The starting design was a 64-residue helical minibinder, modelled with its second and third helices lying across the strands of a Streptomyces N-acetyltransferase.

Target: MIELRELTMDDAPALQRIYSGASLMYIERQALGIDEAVDLLTTTLTCARAVPRTRWAFGIAAGDDLLGMVRLRCRTERHASLSYLLREDSWGRGYATQAVADILRHAFTTTRIASISARHHPDNAASGRVLQKNEFIYWGIHNGWPLYGIHKPDAAP

Starting binder: MSPKEIRKELKKILAKFPDLKEEFNAIVDEFVGDDGSEEYRELLNRIAAYFLRYFVKLEERRKR

The predicted pose of the binder on its target:
């Protein structure tokens, strides 16, 4: 069982472990040193206080263990992009599927976001499955990467 | 519908719904560039078709 939670500065070592090793195989990002993890957390906390808030970055937690992050970034008031990253030793347990479901619920019940897009590395079939299980609709390929989208149920402009 | 017809109908709809236009444009700007490639045209057509289908559902709900 996982829960989404706000991050704190105490999460910097856990983020460093998440952004390392095989967990980076399917993302366009370098491993984080501790200073970069602190910088990431500082930015995350600053964005969480913004009015209006346009970025959400939640920790994916199992009890006291921080397994990963899931993010929304507004591109407009009504559309956001979604991404997530899980520590490799947490893969294959349904955590990503649950984390995506939870952030969709957050977005569609507590924000003005009406639609969400996401893409994944072409070799990361598991990520495609996570999106499909959350009822994302395949849109096509962008620069070799599958692109998916979803609208809020009962959303109207 | 042909891709050309889809885009024509979508353009009419987006003129009526500024919020839907913003959503479509944000996706196109972020993920779809106009480089003249078949990949660009296929992606644009699929996104346009998705938005047109969403509009049909939206119109059905507004009539209720």
């Amino acid at each position: 069982m996982i829960e989404l939670r706000e991050l704190t500065m105490d999460d910097a070592p856990a983020l460093q472990r998440i952004y390392s090793g095989a967990s980076l195989m399917y993302i366009e990002r370098q491993a984080l040193g501790i200073d970069e993890a602190v910088d990431l957390l500082t930015t995350t906390l600053t964005c969480a206080r913004a009015v209006p808030r346009t970025r959400w970055a939640f920790g994916i937690a199992a009890g006291d263990d921080l397994l990963g992050m899931v993010r929304l970034r507004c591109r407009t008031e009504r559309h956001a992009s979604l991404s997530y990253l899980l520590r490799e030793d947490s893969w294959g347990r349904g955590y990503a599927t649950q984390a995506v479901a939870d952030i969709l619920r957050h977005a569609f019940t507590t924000t003005r976001i009406a639609s969400i897009s996401a893409r994944h590395h072409p070799d990361n079939a598991a990520s495609g499955r996570v999106l499909q299980k959350n009822e994302f609709i395949y849109w096509g390929i962008h620069n070799g990467w599958p692109l998916y989208g979803i609208h809020k149920p009962d959303a109207a402009p | 519908m042909s891709p050309k017809e889809i885009r024509k109908e979508l353009k009419k709809i987006l003129a009526k719904f500024p919020d839907l236009k913003e959503e479509f444009n944000a996706i196109v700007d972020e993920f779809v560039g106009d480089d003249g490639s078949e990949e660009y045209r296929e992606l644009l057509n699929r996104i346009a078709a998705y938005f047109l289908r969403y509009f049909v559902k939206l119109e059905e709900r507004r009539k209720r």

Binder helix 2 set acidic side chains against the target's Arg75 and Arg78, while helix 3 covered the target's Trp139 and His151 and reached its C-terminal tail. Below, residues numbered above 64 are always the target's, and the rest are the binder's. All structures and binding effects here came from computation, not measurement.

## Mutant 1: Y54F

Binder Tyr54 rested against target His151 and hydrogen-bonded to the backbone of Ala155. With Y54F, predicted binding deteriorated relative to the starting design. The mutant could not be placed reliably, but since phenylalanine lacks only the hydroxyl, that group probably helped hold the target's tail.

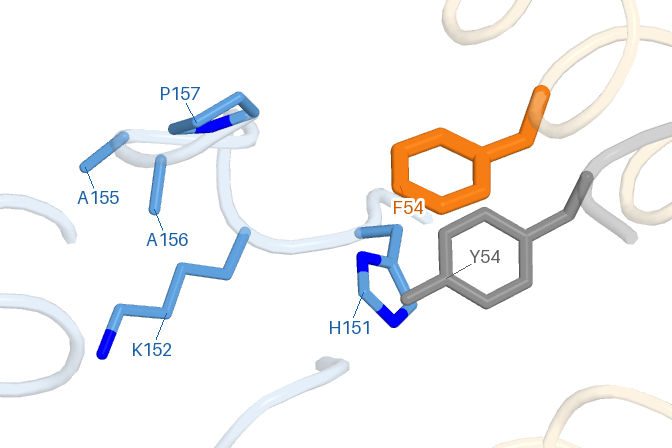
Y54F beside target His151, Ala155 and Pro157, with the old side chain gray, the new one orange and target residues blue. Only one of the repeated predictions is pictured each time, with dashes for its possible hydrogen bonds; the description keeps to bonds found in a majority of the models.

## Mutant 2: E23R, F31P, L58I

Glu23 formed a salt bridge with target Arg78 and a hydrogen bond with His151. Phe31 lay against Ser117, His142 and Leu147, and Leu58 against Ala156 and Pro157. Adding E23R, F31P and L58I was expected to make binding much weaker. No dependable pose emerged; charge reversal and a helix-breaking proline were both plausible causes.

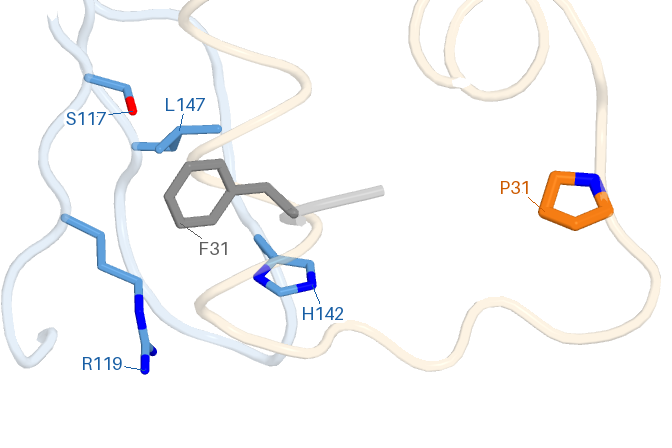
F31P laid onto the earlier pose, near target Ser117, His142 and Leu147.

## Mutant 3: E30K, F31L, L43I

Glu30 paired with target Arg75, Phe31 and Leu43 shared His142 and Leu147, and Leu43 also met Trp139 and Gly140. When E30K, F31L and L43I were modelled, they appeared to impair binding severely. The binder's position became uncertain. Lysine may have repelled Arg75, and the reshaped hydrophobic side chains may have fitted less closely.

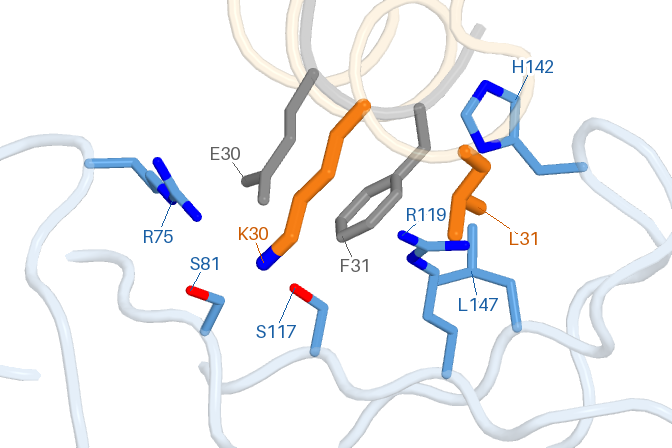
F31L and E30K superposed on the earlier pose, with target Arg75, Ser117, His142 and Leu147.

## Mutant 4: Y50V

Tyr50 contacted target Ile137, Trp139 and His151, hydrogen-bonding to both the backbone and side chain of the histidine. The computed verdict on Y50V was strongly destabilizing for binding. No clear arrangement was found. Valine's side chain cannot hydrogen-bond, and its β-branching suits helices poorly, either of which could have mattered.

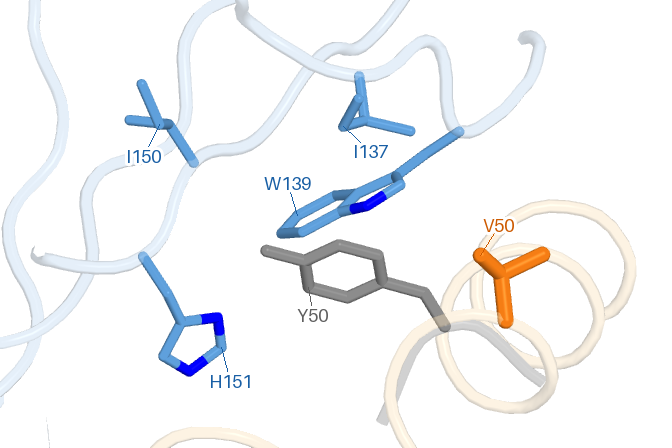
Y50V laid onto the earlier pose, beside target Ile137, Trp139 and His151.

## Mutant 5: E23S, F31R, R46D

Glu23 engaged target Arg78, Phe31 covered Leu147, and Arg46 lay along Tyr138 and Trp139, hydrogen-bonding to their backbone. With E23S, F31R and R46D, predicted binding fell far below that of the working design, still the starting sequence. There was no trustworthy pose, but losing a salt bridge, charging a hydrophobic contact and removing a hydrogen-bond donor could all have contributed.

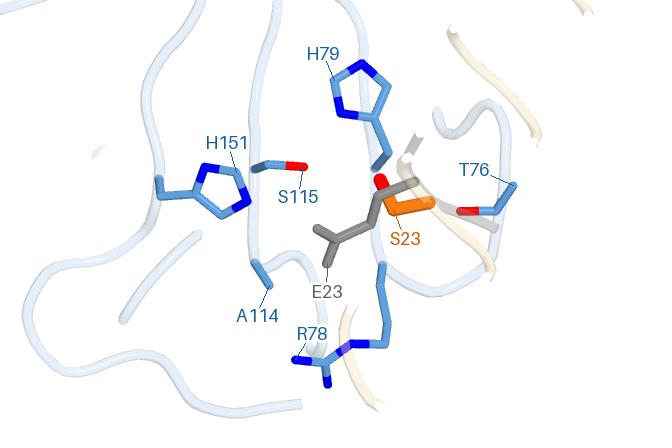
E23S overlaid on the earlier pose, near target Arg78, Ser115 and His151.

## Mutant 6: R46V

R46V changed only the arginine that ran along target Tyr138 and Trp139. It was expected to make binding weaker. The model did not settle on an interface, and valine was presumably too short and too nonpolar to engage that strand's backbone.

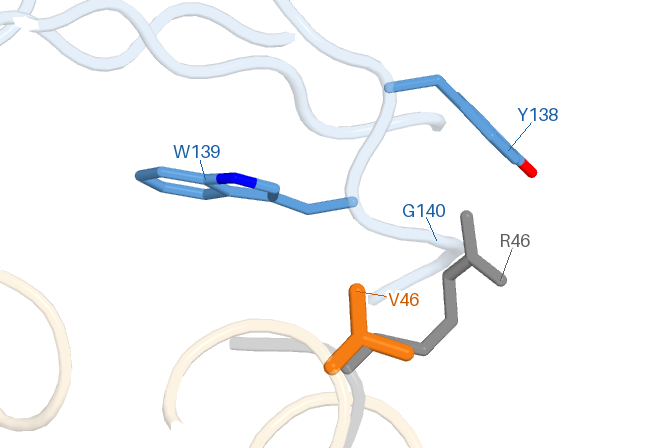
R46V next to target Tyr138, Trp139 and Gly140.

## Mutant 7: E23A, E30A, I47D

Glu23 and Glu30 paired with target Arg78 and Arg75, and Ile47 sat on Trp139. Modelled together, E23A, E30A and I47D appeared to impair binding greatly, leaving no reliable placement. Alanine could make neither salt bridge, and burying aspartate against the indole would probably carry a desolvation cost.

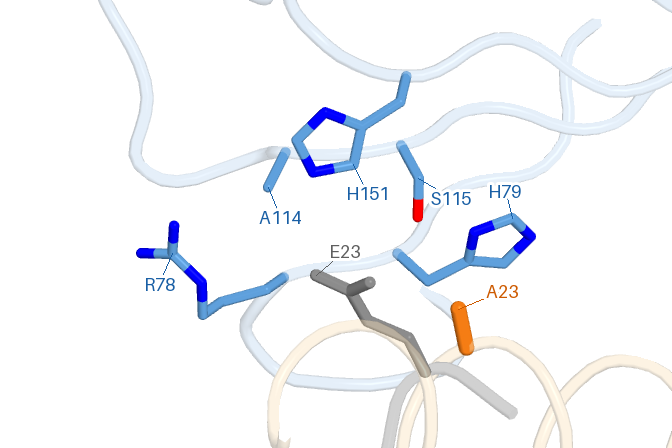
E23A with target Arg78, His79 and His151.

## Mutant 8: E23F, I27F, L43P

Glu23 faced target Arg78, Ile27 touched His79 and Trp139, and Leu43 also leaned on Trp139. E23F, I27F and L43P were computed to be strongly destabilizing for binding. The complex was poorly defined. Two new rings may have crowded the interface, and proline may have kinked helix 3.

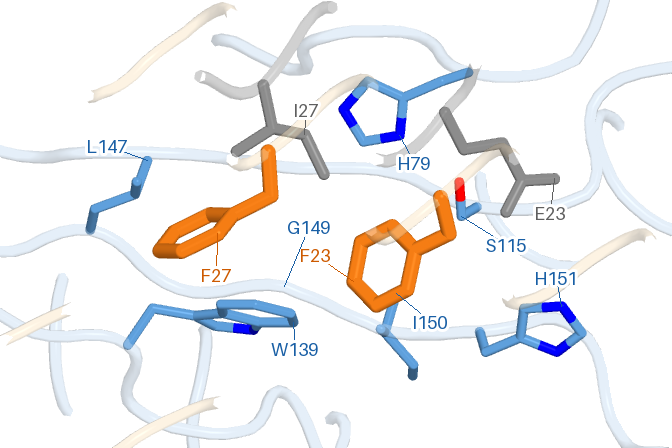
E23F and I27F among target His79, Trp139 and His151.

## Mutant 9: F31N, L43W, F51Q

Phe31 and Leu43 covered target His142 and Leu147, while Phe51 met His151. Relative to the working design, predicted binding deteriorated sharply with F31N, L43W and F51Q. No convincing pose remained. Amides were probably poor substitutes for aromatic packing, and tryptophan may have been too bulky for the leucine's place.

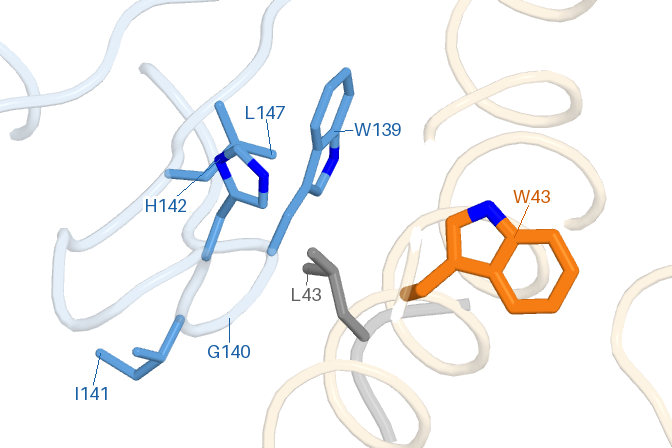
L43W laid onto the earlier pose, against target Trp139, His142 and Leu147.

## Mutant 10: E30G, Y50F, Y54G

Glu30 bridged to target Arg75, and Tyr50 and Tyr54 hydrogen-bonded to His151 and Ala155, respectively. Adding E30G, Y50F and Y54G was expected to weaken binding greatly. The new contacts could not be read with confidence, but all three polar groups were gone, and the glycines probably loosened both helices.

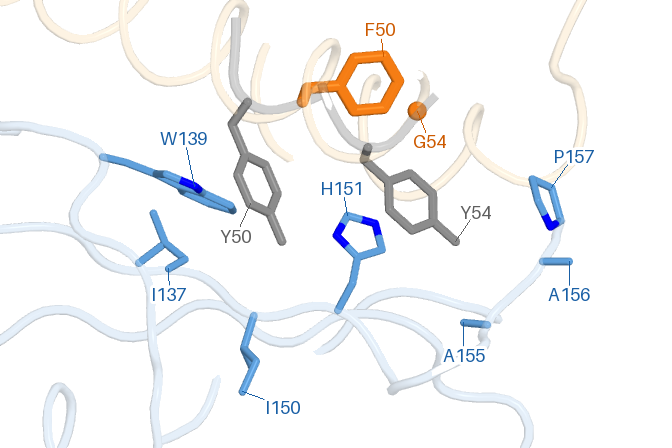
Y50F and Y54G superposed on the earlier pose, with target Trp139, His151 and Ala155.

## Mutant 11: F17W, E23D, F51R

Phe17, in a binder loop, touched target Pro157; Glu23 reached Arg78 and His151, and Phe51 also contacted His151. The modelled combination of F17W, E23D and F51R appeared to impair binding, and its pose was uncertain. Aspartate may have been too short, or arginine a poor replacement for the ring.

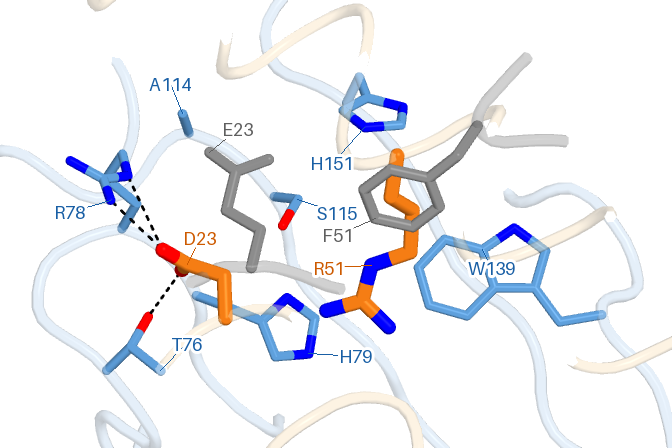
E23D and F51R near target Arg78, Trp139 and His151.

## Mutant 12: Y54N

Y54N replaced the tyrosine spanning target His151 and Ala155. The computed verdict was destabilizing for binding, again without a dependable pose. Taken with Y54F, this suggested that neither a ring nor a short polar group sufficed, and that tyrosine helped by offering both packing and a far-reaching hydroxyl.

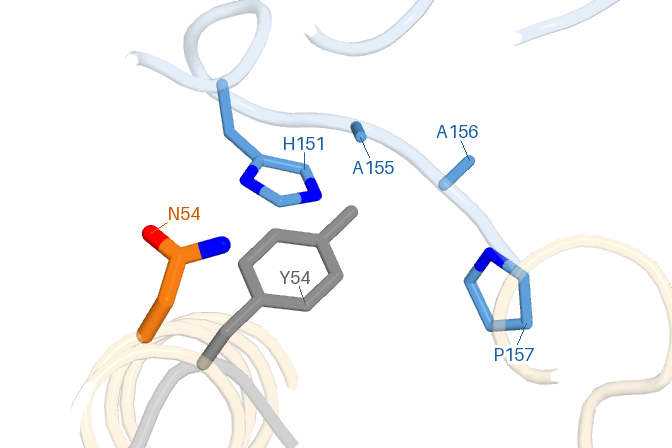
Y54N beside target His151, Ala155 and Pro157.

## Mutant 13: F17W, E30N, Y50S

Phe17 touched target Pro157, Glu30 paired with Arg75, and Tyr50 lay across Ile137, Trp139 and His151. With F17W, E30N and Y50S, predicted binding improved greatly, and this became the working design.

Ser50 sat against Trp139 and hydrogen-bonded to both it and His151. Trp17 had no consistent partner, and Asn30 only grazed Arg75 and His142. Elsewhere, Glu23 switched its hydrogen bond from His151 to Ser115 and Ala26 met Thr76, while Arg46 lost its bond to the Trp139 backbone and Leu58 left Ala156. Serine plausibly let the helix seat better while still supplying a hydroxyl, although no mutant tested it alone.

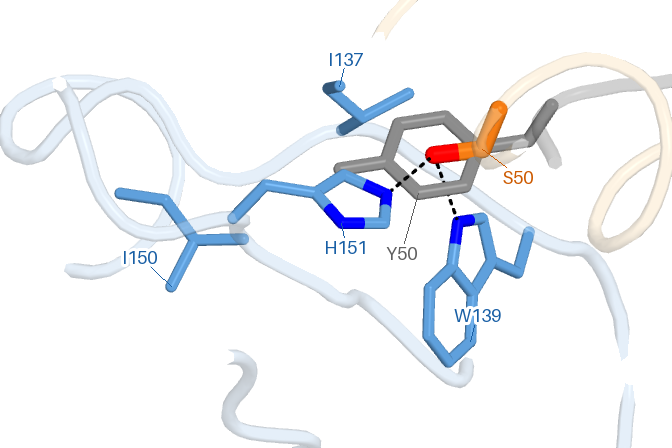
Y50S with target Ile137, Trp139 and His151.

## Mutant 14: D19E

Asp19 rested against target Arg78 in the new working design. Adding D19E was expected to make binding much weaker, and it was not kept. Glu19 still touched Arg78. Farther away, the backbone of Val32 gained a hydrogen bond to His142, and Glu39 lost one to the Asn143 backbone. These small shifts did not explain so large a loss.

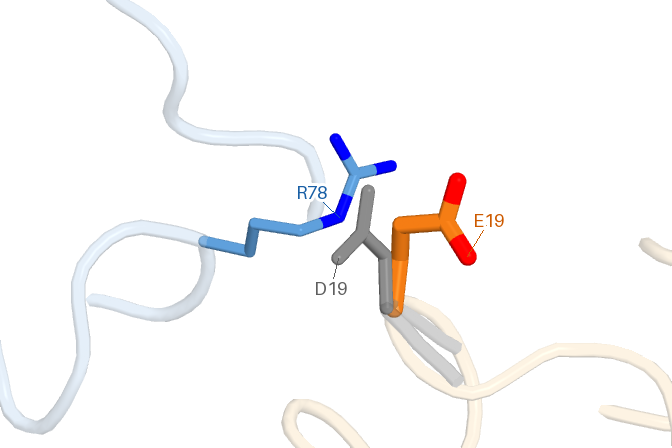
D19E beside target Arg78.

## Mutant 15: D19L, E23R, L43F

Asp19 and Glu23 both met target Arg78, Glu23 also bonded to Ser115, and Leu43 lay along the strand from Trp139 to His142. When D19L, E23R and L43F were modelled, they appeared to impair binding.

Leu19 merely brushed Glu77 and Pro157. Arg23 hydrogen-bonded to Ser115, His151 and the Ala114 backbone, but put a positive charge against Arg78. Phe43 contacted His142 and Leu147 but not Trp139, and Phe31 lost Ser117. The added hydrogen bonds perhaps could not repay the lost salt bridge and altered packing.

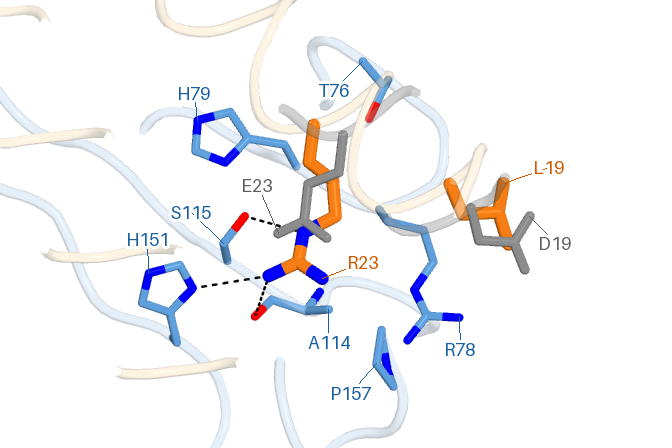
E23R and D19L near target Arg78, Ala114, Ser115 and His151.

## Mutant 16: W17F

Trp17 had no lasting contact with the target, and W17F restored the original loop residue. The computed verdict was stabilizing for binding, so the mutation was carried forward. Phe17 had no steady partner either, though Arg61 gained a salt bridge to target Asp154. Local contacts did not explain the gain, which may have been indirect.

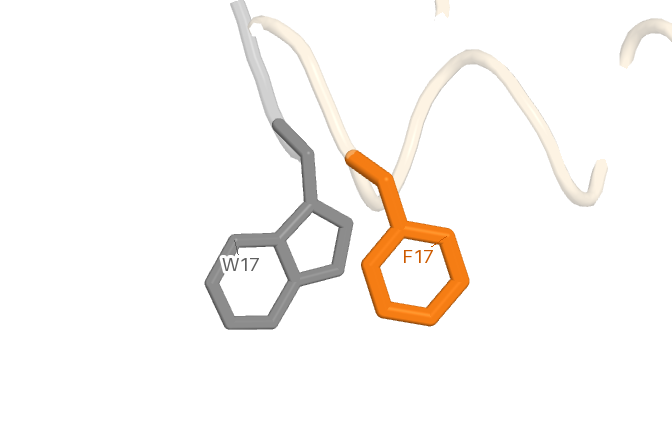
W17F with the old binder laid onto the new pose and no target residue close enough to draw.

## Mutant 17: Y40Q, S50I, F51Y

Tyr40 touched target His142 and hydrogen-bonded to Asn143, Ser50 bonded to Trp139 and His151, and Phe51 nestled among Ser115, Trp139 and His151. With Y40Q, S50I and F51Y, predicted binding deteriorated sharply, and no reliable pose was found. Like valine earlier, isoleucine put a branched, nonpolar group at position 50, making it a likely but unproven cause.

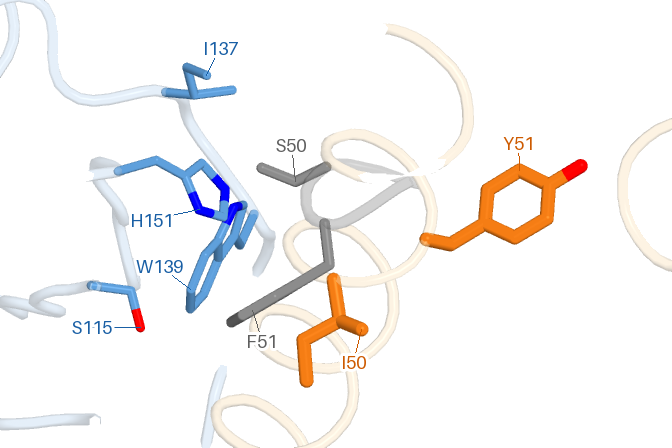
F51Y and S50I laid onto the earlier pose, with target Ser115, Trp139 and His151.

## Mutant 18: D19E, N30E, Y40Q

Asp19 now lacked a steady partner, Asn30 skimmed target Arg75 and Thr76, and Tyr40 engaged His142 and Asn143. Adding D19E, N30E and Y40Q was expected to make binding tighter, and all three were kept.

Glu19 lay against Arg78 and formed a salt bridge with Arg112, while Glu30 recovered the bridge to Arg75. Gln40 only brushed Ile141, and the Phe31 backbone gained a hydrogen bond to His142. Better charge pairing was a reasonable explanation, but D19E alone had fared badly in an earlier background, so its effect probably depended on context.

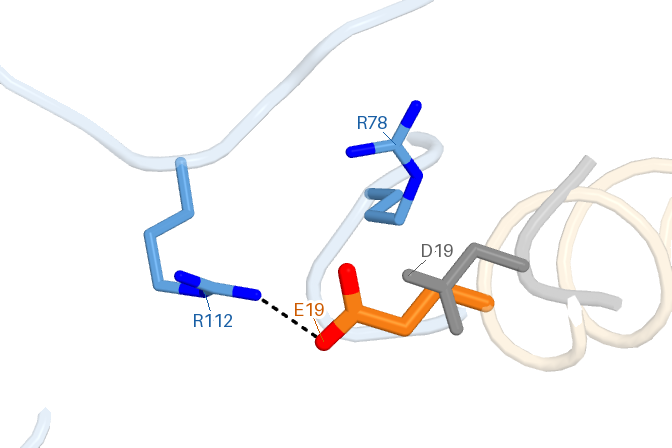
D19E with the old binder laid onto the new pose, beside target Arg78 and Arg112.

## The best design and what the target favored

Mutant 18 was the best design, with a confidently modelled interface and far better predicted binding than the start. Its net mutations were D19E, Y40Q and Y50S.

Final binder: MSPKEIRKELKKILAKFPELKEEFNAIVDEFVGDDGSEEQRELLNRIAASFLRYFVKLEERRKR

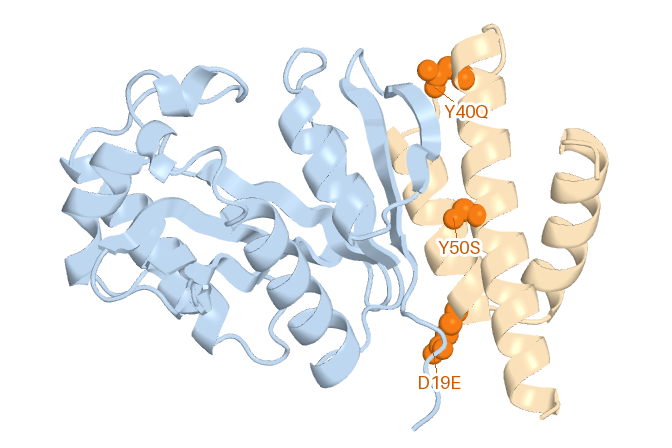
The final complex, with the target pale blue, the binder pale orange and side chains that differ from the start as orange spheres.

The predictions favored a hydrophobic centre, with binder Ile27, Leu43 and Ile47 around target Trp139, Phe31 against His142 and Leu147, and Phe51 against His151. Within it, the best designs carried a small hydrogen-bonding serine at position 50. At the rim, they favored glutamates at positions 23 and 30 for target Arg78 and Arg75, and, only in the final combination, at 19 for Arg112. Most of these preferences came from grouped mutations. Single mutants supported the long arginine at 46, tyrosine at 54 and phenylalanine over tryptophan at 17.

The predictions disfavored branched nonpolar residues at position 50, along with combinations that put proline or glycine in the contact helices, positive charge opposite the target's arginines, or charged, polar or oversized side chains in place of the hydrophobic contacts.